The target was a bacterial cupin domain-containing protein.

Target sequence: MKIKRRSETPRATVPGSAGVTKQIIVGPDDGSDEIVLRYFSVSAGGSTPYHTHDFPHVVRIESGRGVAVNATQEEMPVAPGDYLYVAPDELHCFKNTGEDPFEFICIVPLRGELVGMPVALDDA

Starting antibody Fv, heavy chain (HC) and light chain (LC), each numbered sequentially: VH: QVQLVESGAEVKKPGSSVKVSCKASGGNFRLDLISWVRQAPGQGPEWMGGIVSKLDMTKYAPKFQGRVTITADDFAGTVYMELSSLRSEDTAMYYCAKTNVFGNTELKLVWGKGTTVTVSS VL: QSVLTQPPSVSAAPGQKVTISCSGSSSNSAGYVFSWYQQLPGTAPKLLIYDNNKRESGIPDRFSGSKSGTSATLGITGLQTGDEADYYCGTSDGDGWGSVVFGGGTKLTVL

A model of the two together, with the target as the first chain:
């Protein structure tokens, strides 16, 4: 059993985004070879890319104010303590609608961390 | 502590194929990206492709797509690179290299010693 | 695809400072992570700098790295004759794979 502290985990900029950082909290370096837990922080005015990918996400909102955007571009408000499931190939993004960081955890299968960022909606 | 040892030097004729092996010792290489990188005389290195054997997933650089095949034998701790339809331009030093692709954004290649492939008529 | 441009050669006297530039195009090499490698004659490349500015274990602090936009710089102070080598920059293409685009290399001569 390992206890992981977010303050001790390196933070990286998400490629192709402005104002989005990622921390791999639990992954292969901890002995997890099936799932990866990531912590995302979206600065004010920022958003994740509006995209699809061929693996599921399990998401929990940790702090701040934001929306989840679905395939019909409907903006659904989310709040700290909310849980989301994003199915494989489901078009989505998360937007910060507040002035503080919008933060959430995201759990994916190992291969989801390998294949990187999905194709942006603009290409579809 | 991980060591990467490529197979011995090869001399090949144009049109043939070469298969080079890379034996990894130490560590848990199945979760690392094991890559092949070549370096022609007097030129910079050139990434050819790689494999993450735990996931049985490969990626090839576009220049080599269709001519290169990378495979792994997890029992033997060995990764193979086969390059087909050899030309004189394929004469180079070939390296295997490893990196941790699941870490928090560290671009570190640990290089093997390299092996020469010479293609001559 | 991305191209990383390095000067073909640089030179300086022992004890002096030199910098080696690595310029990327604006497309795929923008802004991610740079690494630097030293290649002594007849040997494999050796990692010097990773994650833009972090030194690999055992590398003296007279080697330094920095990044500005799509460009990176390797700095070497207190030059020694043993620093005479080829130097390569590398960058990730940002797709989560460890594929690396390399520069063409810079030959450092210590006079």
């Amino acid at each position: 059993m390992k206890i992981k502290r977010r303050s001790e985990t390196p933070r990286a900029t998400v490629p192709g985004s402005a104002g989005v950082t990622k921390q791999i909290i639990v992954g292969p370096d901890d002995g997890s070879d099936e799932i990866v837990l990531r912590y995302f922080s979206v600065s004010a005015g920022g958003s994740t890319p509006y995209h699809t990918h061929d693996f599921p996400h399990v998401v929990r909102i940790e702090s701040g104010r934001g929306v989840a955007v679905n395939a019909t571009q409907e903006e659904m408000p989310v709040a700290p303590g909310d849980y989301l499931y994003v199915a494989p190939d489901e078009l989505h993004c998360f937007k910060n609608t507040g002035e503080d960081p919008f933060e959430f955890i995201c759990i994916v299968p190992l291969r989801g961390e390998l294949v990187g960022m999905p194709v942006a909606l603009d290409d579809a | 502590q991980v060591q990467l040892v490529e197979s011995g030097a090869e001399v090949k004729k144009p049109g043939s194929s070469v298969k080079v092996s890379c034996k990894a010792s130490g560590g848990n290489f199945r979760l690392d990206l094991i890559s092949w990188v070549r370096q022609a005389p007097g030129q910079g290195p050139e990434w050819m492709g790689g494999i993450v054997s735990k996931l049985d997933m490969t990626k090839y650089a576009p220049k080599f797509q269709g001519r290169v095949t990378i495979t792994a034998d997890d029992f033997a701790g060995t990764v193979y690179m086969e390059l087909s339809s050899l030309r004189s331009e394929d004469t180079a030093m070939y390296y295997c290299a490893k990196t941790n692709v699941f870490g928090n954004t560290e671009l570190k290649l640990v290089w093997g010693k390299g092996t020469t492939v010479t293609v001559s008529s | 695809q991305s191209v990383l441009t390095q000067p073909p050669s640089v030179s300086a006297a022992p004890g002096q400072k030199v910098t080696i530039s690595c310029s990327g195009s604006s497309s795929n090499s923008a802004g991610y992570v740079f690494s630097w490698y030293q290649q002594l004659p007849g040997t494999a490349p050796k990692l010097l700098i990773y994650d833009n500015n972090k030194r690999e274990s055992g590398i003296p602090d007279r080697f330094s790295g920095s990044k500005s936009g799509t460009s990176a710089t390797l700095g070497i102070t207190g030059l020694q004759t043993g620093d005479e080598a080829d130097y390569y920059c590398g960058t990730s293409d940002g797709d989560g794979w460890g594929s690396v685009v390399f520069g063409g290399g810079t030959k450092l001569t210590v006079l």

All structures and binding effects described here were predicted by computation, and none was measured in a laboratory.

The first step, HC Phe102Met, was expected to hurt binding relative to the starting design. It exchanged a rigid aromatic ring in CDR-H3 for a flexible thioether. Neither design could be placed reliably on the target, so no contacts explained the difference, and the starting design remained the current lead.

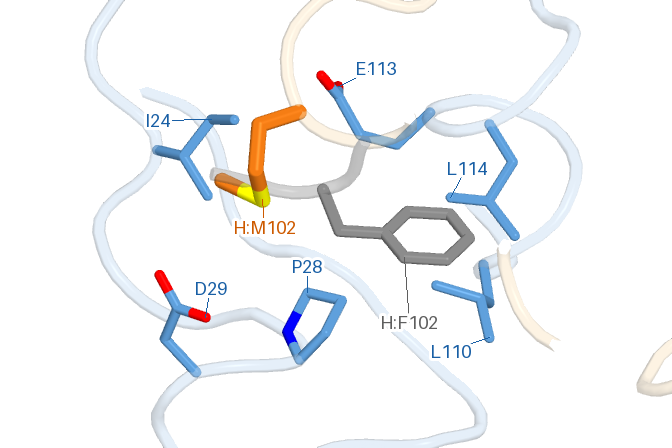
HC Phe102Met, with the old side chain in gray, the new one in orange, and target residues including Ile24, Pro28 and Leu114 in blue. These views use one predicted model apiece and draw its polar contacts as dashes; only those that persist from model to model count as bonds in the text.

LC Ala30Asp + Trp97Met came next and was also expected to hurt. The pair added a negative charge to CDR-L1 and removed a bulky indole from CDR-L3. The binding mode stayed uncertain, and both substitutions were dropped.

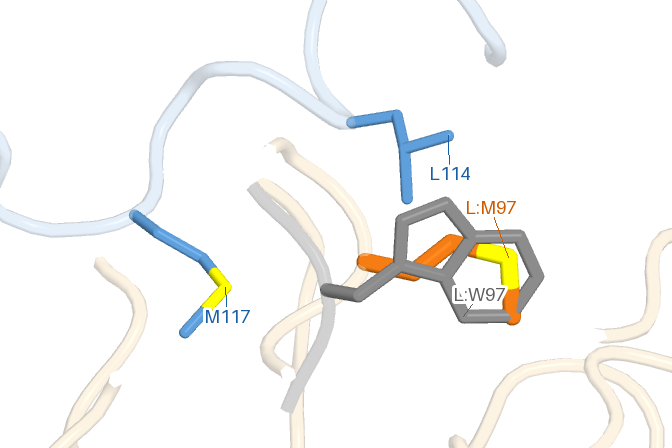
LC Trp97Met beside target Leu114 and Met117, with the old binder overlaid on the new pose.

In step three, HC Leu33Ala + Gly103Tyr was expected to hurt binding. It trimmed a hydrophobic side chain in CDR-H1 and put a large ring on a flexible CDR-H3 position. With no dependable placement before or after, the cause was unclear.

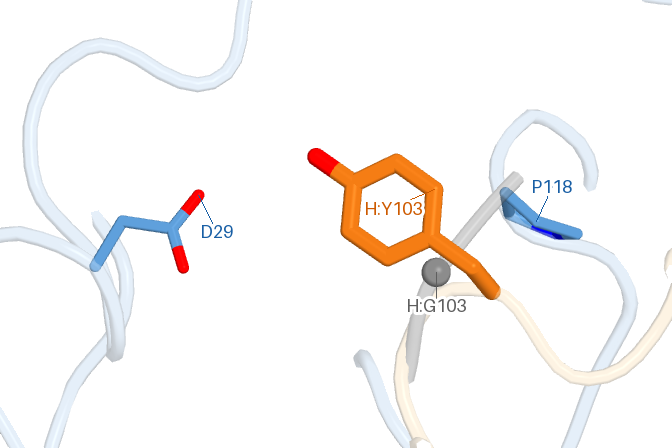
HC Gly103Tyr with target Asp29 and Pro118, the old binder overlaid on the new pose.

The prediction for HC Lys54Glu + LC Gly96Asp was that it would hurt. A charge reversal in CDR-H2 and a new carboxylate in CDR-L3 made the loops more acidic, but the antibody still had no well-defined position on the target.

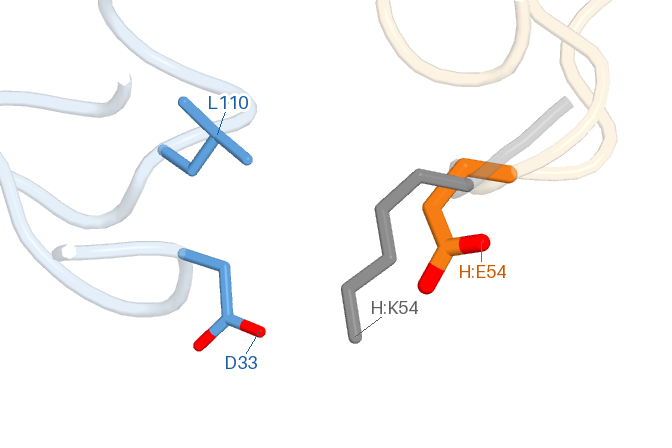
HC Lys54Glu shown with target Asp33 and Leu110.

Step five, HC Asn100Thr + Asn104Ile, was likewise expected to hurt. Two CDR-H3 amides gave way to branched side chains with less capacity for hydrogen bonding. The modelled complex was too uncertain to show whether that mattered.

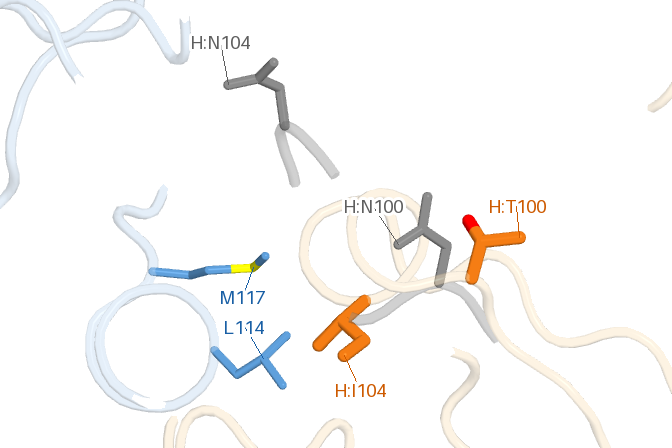
HC Asn100Thr + Asn104Ile with target Leu114 and Met117, the old binder superimposed on the new pose.

HC Lys54His + Asn104Gln was expected to hurt as well. These were milder changes, a mostly neutral imidazole in CDR-H2 and a longer amide in CDR-H3, and they too yielded no trustworthy contacts.

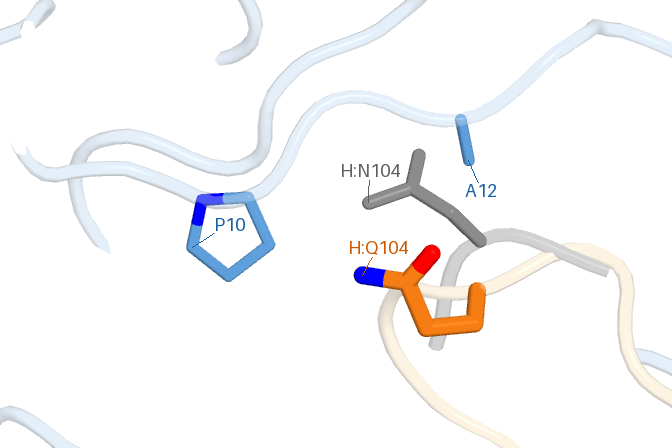
HC Asn104Gln with target Pro10 and Ala12, the old binder superimposed on the new pose.

Step seven introduced HC Leu55Phe + LC Tyr32Pro, which was expected to hurt binding. It enlarged a hydrophobic CDR-H2 residue and replaced a CDR-L1 aromatic with backbone-restricting proline. The interface remained unresolved, and the starting design was still the current lead.

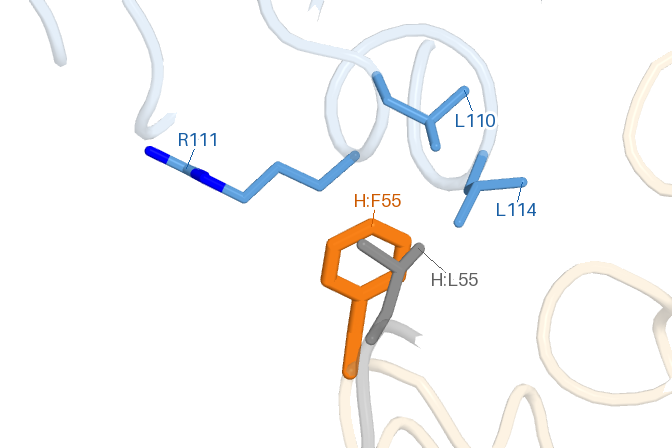
HC Leu55Phe alongside target Leu110, Arg111 and Leu114.

Step eight introduced HC Gly103Ser + LC Trp97Met, which was expected to help binding. The antibody now took up a credible pose. In CDR-L3, LC Met97 formed a backbone-to-backbone hydrogen bond with target Leu114, while HC Ser103 in CDR-H3 only grazed target Ile24 and Asp29.

Serine may have restrained the loop without the bulk of the tyrosine tried earlier. The new hydrogen bond did not involve the methionine side chain, and the same LC substitution had been part of an unfavorable pair in step two, so neither change could take sole credit. Both were carried forward in the current lead.

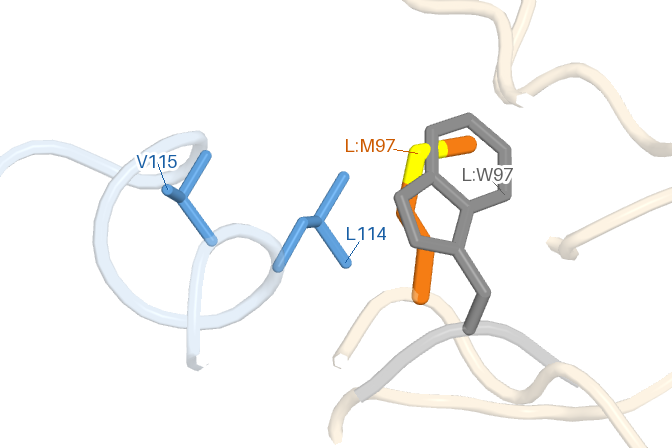
LC Trp97Met next to target Leu114 and Val115.

Made on that background, HC Glu106Met + LC Asp95Phe was expected to help. In CDR-L3, LC Asp95 had only brushed target Met117, whereas the phenylalanine lay against target Ala12, Thr13, Val14, Pro15 and Lys22. In CDR-H3, HC Glu106 had made marginal contact with target Ala12 and Thr13, and the methionine found no consistent partner.

The pose shifted, and HC Lys54 lost a salt bridge to target Asp33. Covering a largely nonpolar stretch of target loop may have outweighed that loss, although the removal of two negative charges could also have contributed. This design became the current lead.

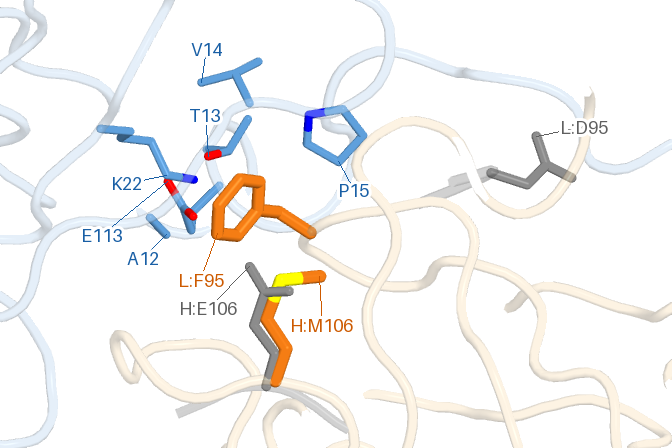
HC Glu106Met + LC Asp95Phe with target Ala12 through Pro15, Lys22 and Glu113, the old binder overlaid on the new pose.

HC Leu109Met + LC Phe95Asp, the tenth step, was expected to help further. The restored LC Asp95 gave up the ring's packing on target Ala12 through Val14, but it sat against target Pro15 and Gly116, formed a salt bridge with Lys22 and hydrogen-bonded to the Met117 backbone. Those partners plausibly offset the nearby negative charge of target Glu113. Elsewhere, HC Asn104 gained packing on target Gln23, HC Met106 on target Pro15, and LC Val33 on target Thr13.

HC position 109, in CDR-H3, had no lasting target contact as either residue. Since the design now differed from that of step eight only by HC Met106 and Met109, one or both may have indirectly improved the aspartate's setting. It was adopted as the current lead.

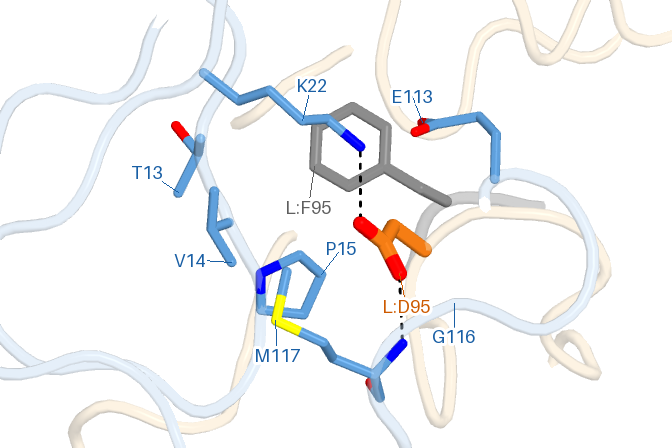
LC Phe95Asp among target residues including Pro15, Lys22, Glu113, Gly116 and Met117.

With LC Ser26Asn + Asp51Leu, the change was expected to hurt. LC position 26, in CDR-L1, made no stable contact either way. LC Asp51 in CDR-L2, however, had hydrogen-bonded to both the backbone and the side chain of target Thr13, which a leucine side chain could not do. LC Val33 also lost its packing on target Thr13 and Pro15, and LC Lys54 lost its hydrogen bond to the backbone of target Arg11. The aspartate therefore seemed to hold this target loop in place for its neighbors. Neither substitution was kept.

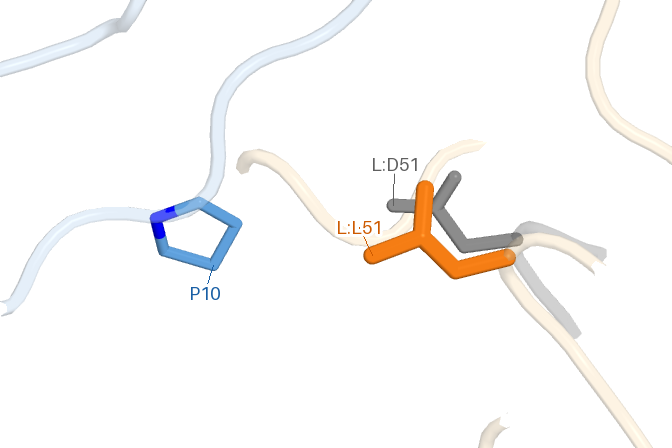
LC Asp51Leu with target Pro10, the old binder superimposed on the new pose.

Step twelve, HC Val52Pro + LC Ser92Gly, was expected to hurt badly. HC Val52 in CDR-H2 had packed against target Leu114, and LC Ser92 in CDR-L3 had lightly touched target Leu121. Afterward, the complex could no longer be modelled with confidence. Proline removes a backbone hydrogen bond donor and glycine adds flexibility, so either could have disturbed the shape of a contact loop. The current lead was retained.

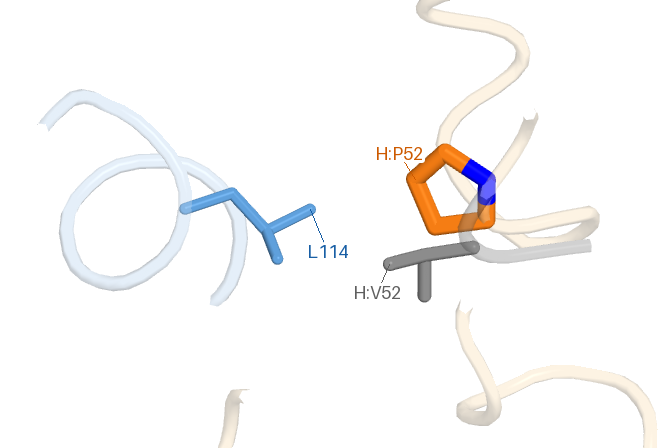
HC Val52Pro shown with target Leu114.

On its own, LC Asp51Ser was expected to hurt binding greatly. The hydrogen bonds to target Thr13 disappeared, the antibody shifted, and the serine was left with a glancing contact to target Leu121. HC Lys54 picked up packing on target Asp33, but HC Asn104, HC Met106 and LC Tyr32 lost theirs on target Gln23, Pro15 and Leu121, respectively.

This step isolated LC position 51. As neither leucine nor a small polar residue reproduced the contacts, the reach and hydrogen-bond acceptors of the carboxylate were probably what mattered. The aspartate stayed.

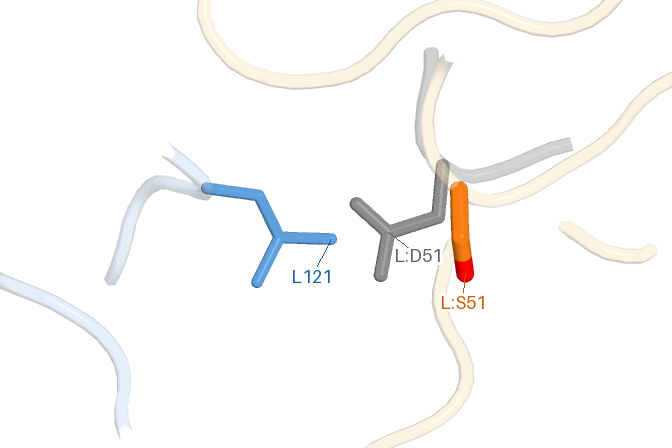
LC Asp51Ser with target Leu121, the old binder overlaid on the new pose.

Two CDR-L1 substitutions, LC Ser27Glu + Tyr32Ile, were together expected to hurt. LC position 27 had no regular partner before or after. LC Tyr32 had rested on target Leu121, while the isoleucine met target Pro15 in an altered pose. HC Met106 lost its packing on that proline, and LC Val33 came away from both target Thr13 and Pro15. The broad aromatic ring may have supported the original arrangement better than a branched side chain, though an effect of the added charge could not be excluded. The pair was discarded.

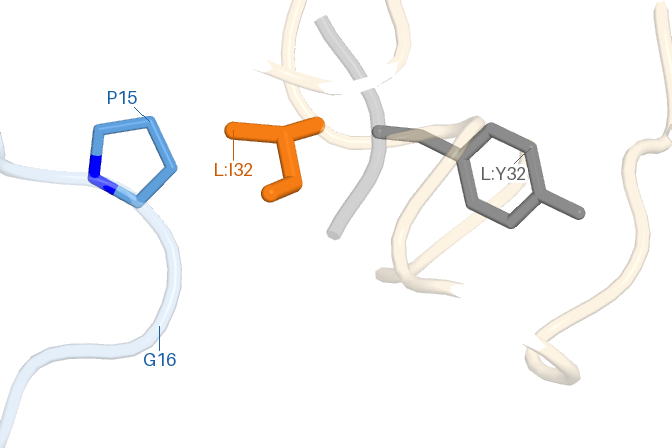
LC Tyr32Ile with target Pro15 and Gly16, the old binder superimposed on the new pose.

HC Val101Ile + LC Lys54Met was expected to hurt severely. In CDR-H3, isoleucine packed against target Leu114 as valine had. In CDR-L2, methionine lacked the amino group of lysine, and the hydrogen bond to the backbone of target Arg11 vanished, along with the bonds from LC Asp51 to target Thr13. The lost contacts pointed to the LC substitution and suggested that the two CDR-L2 residues worked together, but the extra bulk at HC position 101 was not tested separately. The current lead did not change.

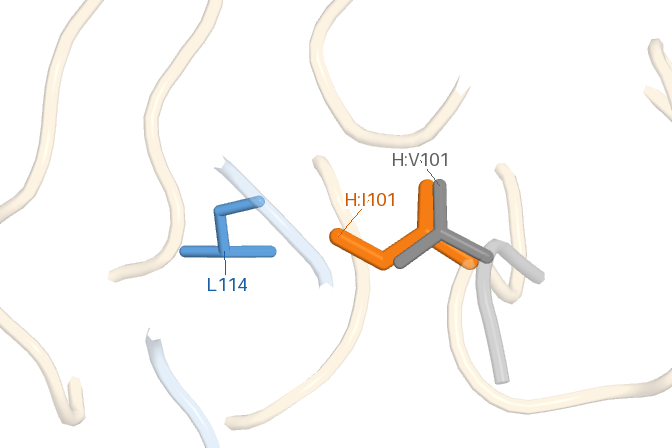
HC Val101Ile beside target Leu114.

In step sixteen, HC Val101Ile + LC Asp93Arg was also expected to hurt by a wide margin. LC Asp93 in CDR-L3 had made a main-chain hydrogen bond with target Val119 and packed against target Leu121, while HC Val101 had contacted target Leu114. The variant had no reliable binding mode. A long, positive arginine might have disrupted the close pairing of backbones. However, HC Ile101 was common to this setback and the previous one, so it remained a suspect, and neither substitution was retained.

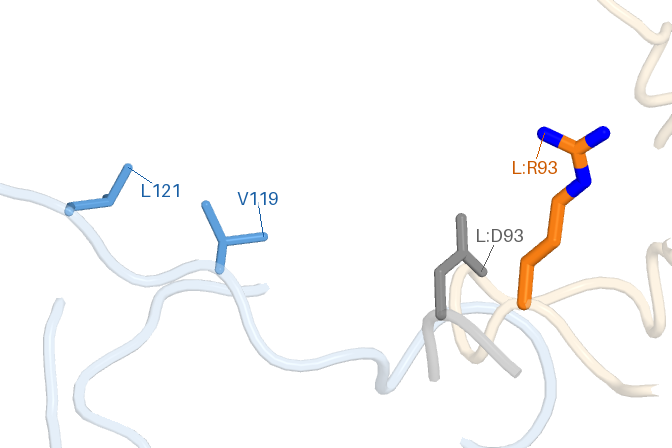
LC Asp93Arg alongside target Val119 and Leu121.

The single substitution HC Leu55Asp was expected to help. In CDR-H2, the leucine had packed against the helical target residues Leu110, Arg111 and Leu114, whereas the aspartate made no persistent contact. HC Lys54 gained packing on target Leu110 and LC Asp51 on target Thr13, while HC Asn100 lost a hydrogen bond to target Asp29.

These contacts did not clearly explain the gain. A small, solvent-friendly residue may have let its neighbors settle better, which would be compatible with the unfavorable result for the pair containing HC Phe55 in step seven. The substitution was kept.

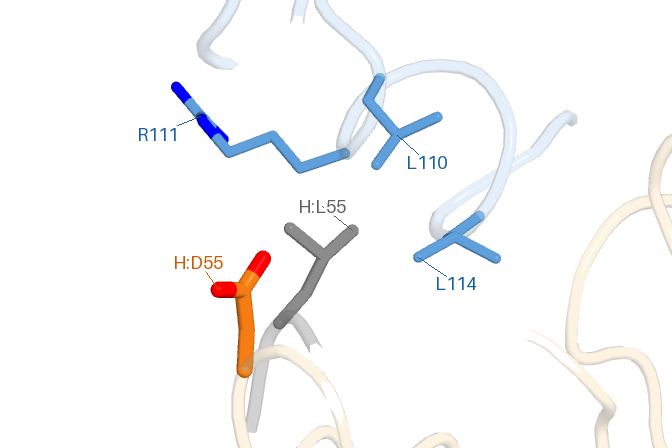
HC Leu55Asp with target Leu110, Arg111 and Leu114.

That design was the best overall, with a confidently modelled interface and predicted binding far better than that of the start. It carried HC Leu55Asp + Gly103Ser + Glu106Met + Leu109Met and LC Trp97Met, with LC position 95 back at its original aspartate.

Final sequence: VH: QVQLVESGAEVKKPGSSVKVSCKASGGNFRLDLISWVRQAPGQGPEWMGGIVSKDDMTKYAPKFQGRVTITADDFAGTVYMELSSLRSEDTAMYYCAKTNVFSNTMLKMVWGKGTTVTVSS VL: QSVLTQPPSVSAAPGQKVTISCSGSSSNSAGYVFSWYQQLPGTAPKLLIYDNNKRESGIPDRFSGSKSGTSATLGITGLQTGDEADYYCGTSDGDGMGSVVFGGGTKLTVL

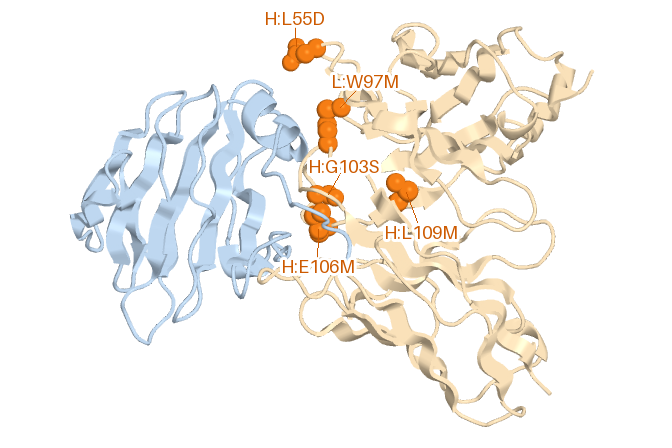
The whole final complex, with the target in pale blue, the binder in pale orange and the side chains that differ from the start as orange spheres.

Taken together, the predictions favored a binder that gripped the target loop from Arg11 to Gly16 with precise polar contacts. The firmest evidence was for aspartate at LC position 51, bonded to target Thr13. Lysine at LC position 54 appeared to support it by bonding to the target Arg11 backbone, while nonpolar LC Val33 and HC Met106 covered target Pro15. Nearby, LC position 95 featured in improvements as both phenylalanine and aspartate, with the best design pairing the aspartate with target Lys22.

Around target Leu114, the models favored hydrophobic side chains at HC Val52, Met57, Val101 and Phe102 and at LC Met97. HC Phe102 also reached target Ile24, Pro28, Val36 and Leu110, and HC Asn104 supplied a hydrogen bond to the target Ile24 backbone. At the edge of this patch, HC position 55 did better as aspartate than as leucine. The target's tail was held through its backbone, with LC Asp95, Asp93 and Asn28 bonding to target Met117, Val119 and Ala120, respectively, while LC Val3, Tyr32, Thr91 and Val101 packed around target Leu121.

The predictions argued most directly against replacing LC Asp51. On the less certain evidence of paired substitutions, they also disfavored removing LC Lys54 or Tyr32, introducing proline at HC position 52 or glycine at LC position 92, enlarging HC Val101, and placing arginine at LC position 93. They favored preserving the hydrogen bonds to the target's loops, and the antibody loop shapes that presented them, over trading those bonds for more hydrophobic side chains.